# Designing an antibody Fv against TusB

This site on TusB, from Escherichia coli O157:H7, poses a problem of mixed chemistry. Acidic and basic side chains lie among small hydrophobic patches and exposed backbone, so a binder must cover nonpolar surface while satisfying the polar groups beside it. All structures and binding outcomes here are computed, and only experiments could confirm them.

Target sequence: MLHTLHRSPWLTDFAALLRLLSEGDELLLLQDGVTAAVDGNRYLESLRNAPIKVYALNEDLIARGLTGQISNDIIPIDYTDFVRLTVKHSGQMAW

Starting Fv: VH: EVTLKESGPALVKPTQTLTLTCTFSGFSNSLSAIRVGWIRQPPGKALEWLANIFGNDSKQYNPSLKNRLTISKDTSKNQVVLTMTNMDPVDTATYYCARITNYFFTVWGQGTMVTVSS VL: DIQMTQSPSSLSASVGDRVTITCLASEDLFPGFAWYQQKPGKAPKLLIYAVSYLQSGVPSRFSGSGSGTDYTLTISSLQPEDFATYYCQQNESIPLTFGGGTKVEIK

The predicted pose of the binder on its target:
Amino acid sequence: MLHTLHRSPWLTDFAALLRLLSEGDELLLLQDGVTAAVDGNRYLESLRNAPIKVYALNEDLIARGLTGQISNDIIPIDYTDFVRLTVKHSGQMAW
Amino acid sequence: EVTLKESGPALVKPTQTLTLTCTFSGFSNSLSAIRVGWIRQPPGKALEWLANIFGNDSKQYNPSLKNRLTISKDTSKNQVVLTMTNMDPVDTATYYCARITNYFFTVWGQGTMVTVSS
Amino acid sequence: DIQMTQSPSSLSASVGDRVTITCLASEDLFPGFAWYQQKPGKAPKLLIYAVSYLQSGVPSRFSGSGSGTDYTLTISSLQPEDFATYYCQQNESIPLTFGGGTKVEIK
């Protein structure tokens, strides 16, 4: 399952997202959701406890001036990689 | 900065069970959750992944060794423990613990050499 | 299991040389690929994660590239401290697997 976060984590039901994460799931941060990638925030540590990979769209990071603040717990990807990620998973859930 | 250190016996006899402990210390922030992998390296050979443990107690094992490996954690002691049963001379290696970030290993312990010999 | 084949197994080069190390995966990877450096008697150190991103503190003379099954580590101007063995790693599937290593010797 690919999970996508489109809104800032404090504007979403982040606890519900964490409960639905299973091994083999991946999380992609998009739009304002890329604010969860900033190093030192509490939402990021909750993601670190699960056996998942976390990505952020680099274009959305650049648009928000966040590229210098990103935790190495987050893999920045471009639009081509975003398309590959959506093809990799059979299902998708937006947040 | 988080640091990791392996501890355990330097010498183990064939058929015995190896117990290794990874102790982590230092402060990166309050979010230094347990997420540790074990990797071994026979002398002069390549790295081999053994097992992972995550903060939510999810565990993953190398399928070729699954019946021999057990990984566990003790959060109160900042420790991760790996046991490996039925040791054999081919298991002679340096054993490393390392911090996991997106399934790659960002901070490594210095390693502990384990020799399996009569 | 995903097999990782590194080449060459060893090489010798002079300070200032451009060095290229290749890693071939038995399956397409995306973007679960990393490079590690290991100096004699030391633990491995992460150099490059997610194909091309430099780990903090890694000199800019190191670069990574690749897609699909073919991946490359490049050292643009070899320095004396780059004498080491280099390992590639895939993390697309369990078991996590490493390449056989490339030993870089400086003349």

Binder residues are marked HC (heavy chain) or LC (light chain), unmarked residues belong to TusB, and numbering is sequential along each chain. Each step mutates the reference, the best design so far, and is compared with it.

## CDR-H1 and the light-chain loops

Step 1 combines HC N29E, at a position without a stable contact, and LC G32S, where glycine grazes K53. Predicted binding is about the same, and neither mutation is kept. The glutamate forms a salt bridge with R48 and the serine hydrogen-bonds to K53, but LC E92 loses its bridge to K53, which may offset the gains.

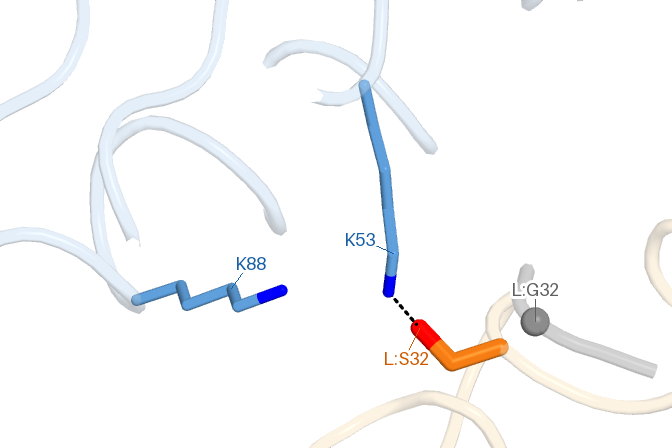
LC G32S is shown with K53 and K88, with the old residue in gray, the new side chain in orange and target residues in blue. Dashes in these pictures mark polar contacts in a single prediction; only those that persist from model to model count as bonds in the text.

In step 2, HC S32K and LC Q55T replace residues that brush E45 and N72, respectively. The variant is level by the score, so the reference stands. The lysine still only brushes E45 and the threonine has no steady partner, suggesting that both positions are peripheral.

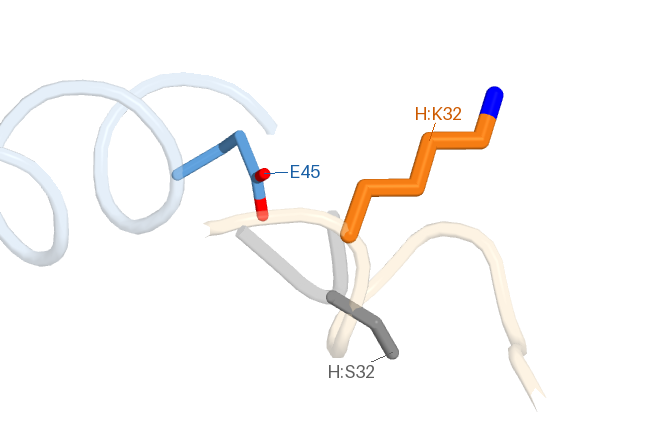
HC S32K is shown with E45.

Step 3 introduces HC R35Y, LC P31L and LC A50K. The arginine bridges to D73 while lying against the like-charged R48, the proline rests on Y55, and the alanine on I75. The result is a slightly poorer predicted binder and is set aside. In a shifted pose, the tyrosine hydrogen-bonds to R48 and D73, the leucine meets D81, and the lysine reaches the P76 backbone. Backbone pairing of HC G55 and HC N56 with N49 disappears, a possible cost of the shift.

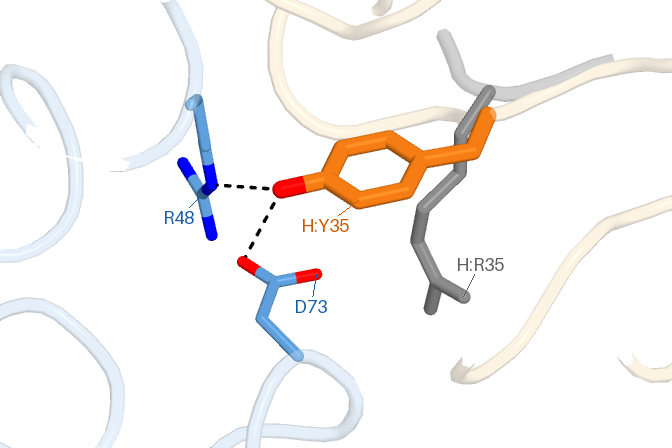
HC R35Y is shown with R48 and D73, the old binder overlaid on the new pose.

Step 4 pairs HC A33S with HC F104I. The alanine lightly contacts E45 and N49, and the phenylalanine N72 and I75. Slightly superior by the score, this design becomes the reference. Both new side chains remain marginal, and LC F30 gains contact with Y55 while LC N91 and LC E92 lose polar interactions with K53. These contacts do not readily explain the gain.

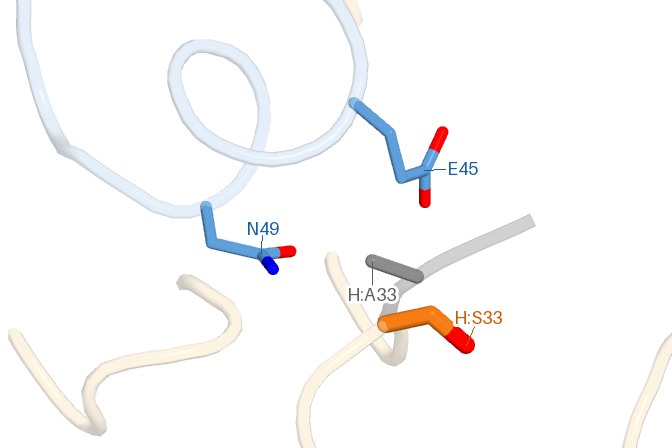
HC A33S is shown with E45 and N49.

Step 5 makes HC S58T, LC P31L and LC I94L. In the current reference the serine lies on P51 and the proline on I75 and I77, while the isoleucine has no consistent partner. The variant is expected to be a stronger binder, and all three mutations carry forward. The threonine stays on P51, LC L31 skims Y55, I75, I77 and D81, and LC L94 grazes E23. A subtly improved fit is plausible, but no single mutation can be credited.

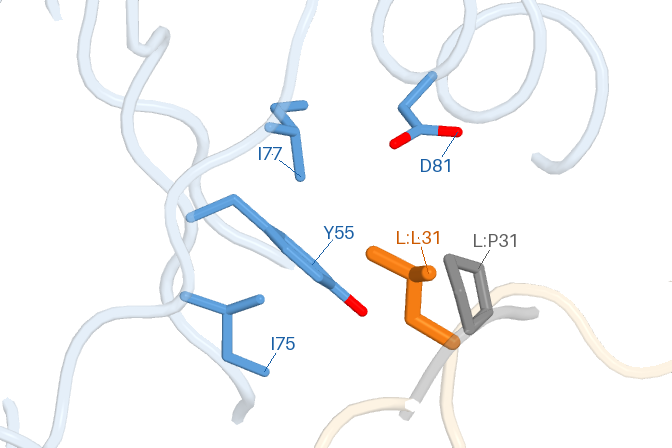
LC P31L is shown with Y55, I75, I77 and D81, the old binder overlaid on the new pose.

## The heavy chain around N49, P51 and D73

Step 6 combines HC F54V, HC G55I and HC N102M. The phenylalanine covers P51, the glycine grazes N49, and the asparagine hydrogen-bonds to the backbone of V54 and D73. This is a far poorer predicted binder and is dropped. The valine retains P51, the isoleucine spans N49 to P51, and the methionine lies against K53, D73 and I75. Methionine cannot reproduce the amide's hydrogen bonds, which probably leaves target backbone covered but unsatisfied.

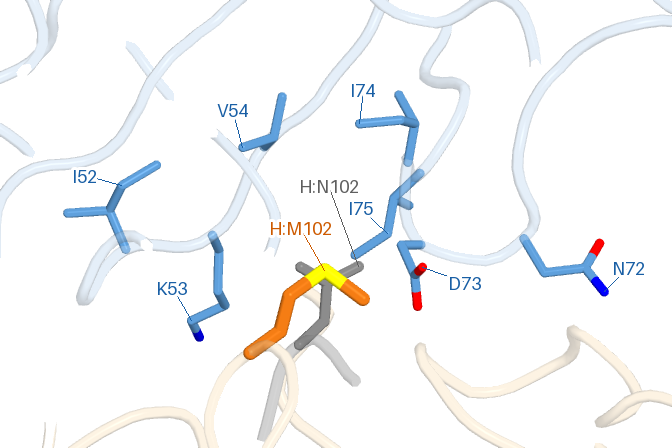
HC N102M is shown among target residues including K53, V54, D73 and I75.

In step 7, HC S33H replaces a serine at the edge of N49, and HC R35K the arginine touching R48 and D73. The pair is inferior by the score and is not retained. The histidine hydrogen-bonds to E45 and N49, and the lysine to the R48 backbone, with no bridge to D73. HC N102 loses its hold on K53 and the V54 backbone, which may outweigh the new bonds.

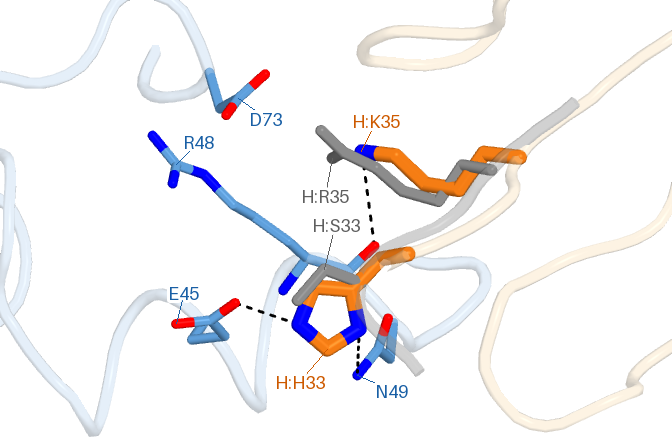
HC R35K and HC S33H are shown with E45, R48, N49 and D73.

Step 8 brings HC R35D, HC F54Q and HC Q60Y, altering the arginine at R48 and D73, the ring on P51 and a glutamine hydrogen-bonded to E23. A far weaker binder is expected, and the reference stands. The modelled pose is too uncertain for contacts to be assigned. An acid near D73 and reduced nonpolar cover on P51 are only conjectural causes.

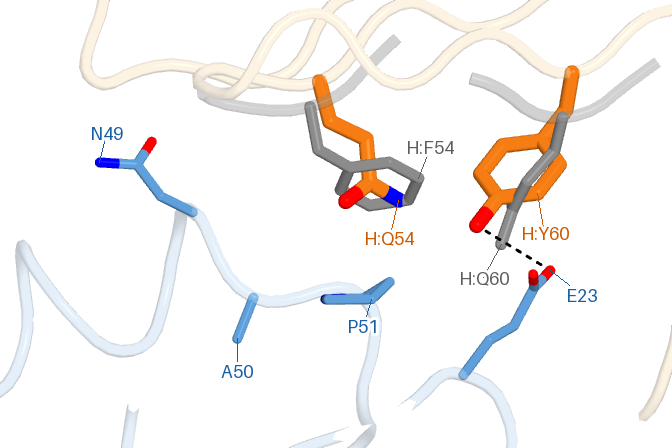
HC F54Q and HC Q60Y are shown with E23, N49, A50 and P51.

Step 9 joins HC Q60Y to HC N102D, replacing the amides that bond to E23 and to the V54 and D73 backbone. The design is far inferior by the score and is discarded. The tyrosine rests on E23 and P51 without a hydrogen bond, and the aspartate makes only glancing contacts. Aspartate matches asparagine in size but lacks its side-chain donor and brings negative charge near D73. With step 6, this suggests that HC N102 matters, although neither step isolates it.

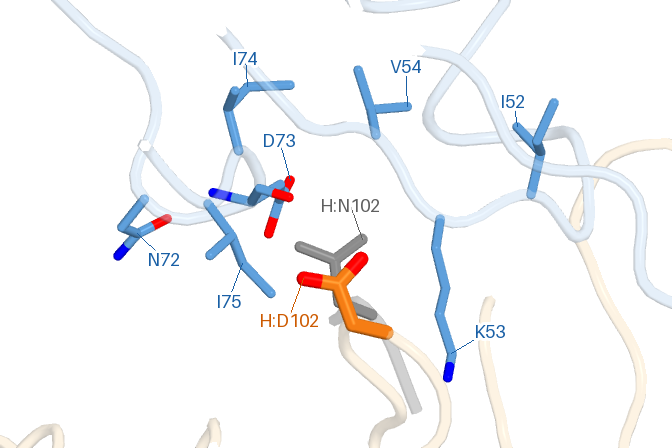
HC N102D is shown among target residues including K53, V54, D73 and I75.

Step 10 tests HC N56S and LC Y49L. The asparagine lies against N49 and pairs with its backbone, while the framework tyrosine has no stable target contact. The outcome is a poorer predicted binder, which is not kept. The serine preserves the backbone bond but loses the packing, and the leucine meets D73. HC R35 switches from D73 to E45 and HC N102 leaves I75, so the cost may be spread across neighboring loops.

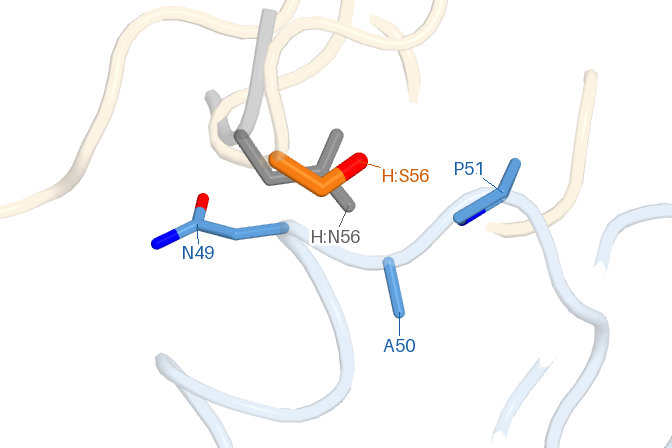
HC N56S is shown with N49, A50 and P51.

## CDR-L1, CDR-L3 and the charged rim

Step 11 combines HC R35Q, at the R48 and D73 contact, with LC L31K and LC G32S, where the old residues skim the surface around I77 and K53, respectively. The variant is expected to be a much weaker binder and is set aside. The glutamine bonds to the R48 backbone, the lysine bridges to D78 and D81, and the serine bonds to K53. However, LC F30 comes off Y55 and D81, suggesting that the new salt bridges do not repay the lost aromatic packing.

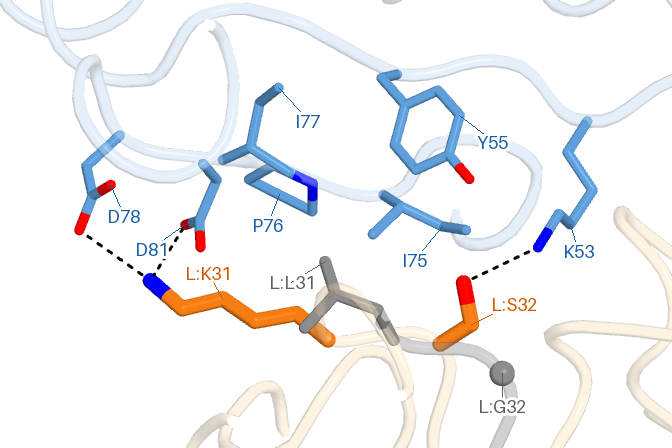
LC L31K and LC G32S are shown with target residues including K53, Y55, D78 and D81.

Step 12 makes HC S33P, LC F30S and LC L94R. The serine grazes N49 and the leucine E23, whereas the phenylalanine sits against Y55, D81, R84 and L85. Inferior by the score, the variant is dropped. The proline contacts E45, R48 and N49, and the arginine bridges to E23. LC S30 bonds to the R84 backbone and touches K88, but is probably too small to replace the ring.

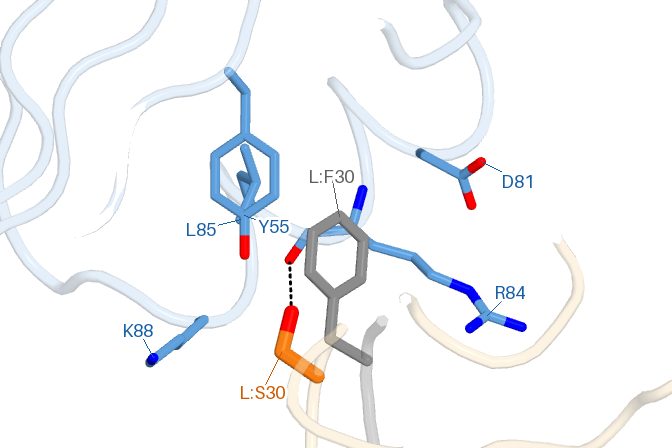
LC F30S is shown with Y55, D81, R84, L85 and K88.

In step 13, LC L94R accompanies HC N29K, at positions lightly touching E23 and E45, respectively. Predicted binding is essentially unchanged, as is the reference. The arginine again bridges to E23, and the lysine merely brushes G40. LC L94R thus seems tolerated, which points to the other mutations for the loss in step 12.

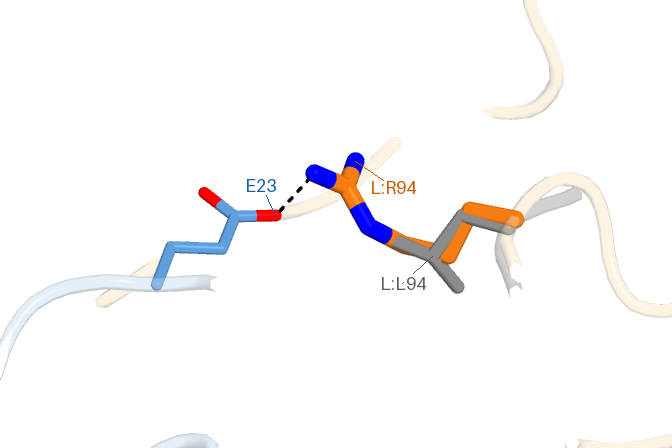
LC L94R is shown with E23.

## The surface around R48, D73 and P76

Step 14 pairs HC R35Q with LC Y53L. The arginine bridges to D73 beside R48, and the tyrosine rests on P76 and bonds to its backbone. This slightly better predicted binder becomes the reference. The glutamine lies against R48 and bonds to its backbone, while the leucine only skims I75 and P76. Relief of charge repulsion may compensate for the lost salt bridge, though step 11 shows that HC R35Q does not ensure a gain.

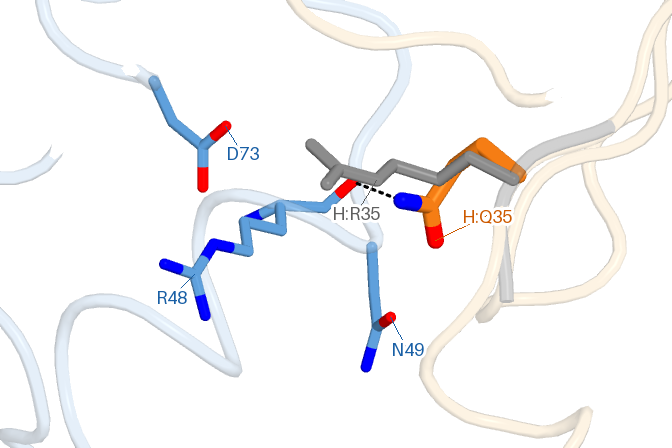
HC R35Q is shown with R48, N49 and D73.

Step 15 introduces HC L31F, where leucine now has no steady partner, and HC T101S, where threonine lies against D73. The score does not separate the variant from the reference, which is retained. The phenylalanine also finds no partner, and the serine exchanges packing for a hydrogen bond to D73, apparently an even trade.

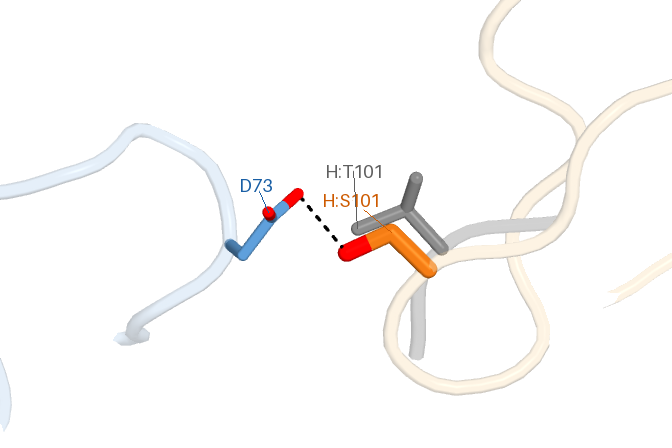
HC T101S is shown with D73.

## The whole interface

The best design comes from step 14 and carries HC A33S, HC R35Q, HC S58T, HC F104I, LC P31L, LC Y53L and LC I94L. It is a far better predicted binder than the starting Fv, and its interface is modelled with confidence.

Final Fv: VH: EVTLKESGPALVKPTQTLTLTCTFSGFSNSLSSIQVGWIRQPPGKALEWLANIFGNDTKQYNPSLKNRLTISKDTSKNQVVLTMTNMDPVDTATYYCARITNYIFTVWGQGTMVTVSS VL: DIQMTQSPSSLSASVGDRVTITCLASEDLFLGFAWYQQKPGKAPKLLIYAVSLLQSGVPSRFSGSGSGTDYTLTISSLQPEDFATYYCQQNESLPLTFGGGTKVEIK

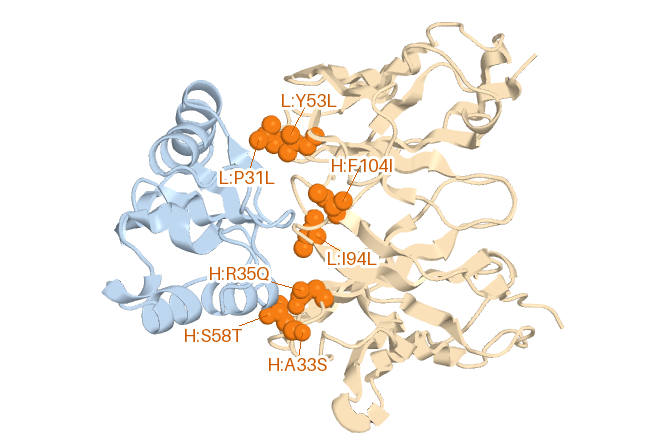
The final complex is shown with TusB in pale blue, the binder in pale orange and side chains that differ from the start as orange spheres.

The predictions favor neutral polar side chains that bond to exposed TusB backbone: HC N102 at V54 and D73, HC Y103 at P51 and, more tentatively, HC Q35 at R48. They also favor keeping amides at HC N56 and HC Q60, facing N49 and E23, and aromatic rings at HC F54, over A50 and P51, and LC F30, against Y55, D81, R84 and L85. Small LC A50 rests on I75, and acidic LC E92 pairs with K88.

Because mutations come in groups, these preferences remain inferences. The predictions argue against hydrophobic or acidic replacements for HC N102, against shrinking the aromatic contacts, and against adding salt bridges at the rim at the expense of existing packing.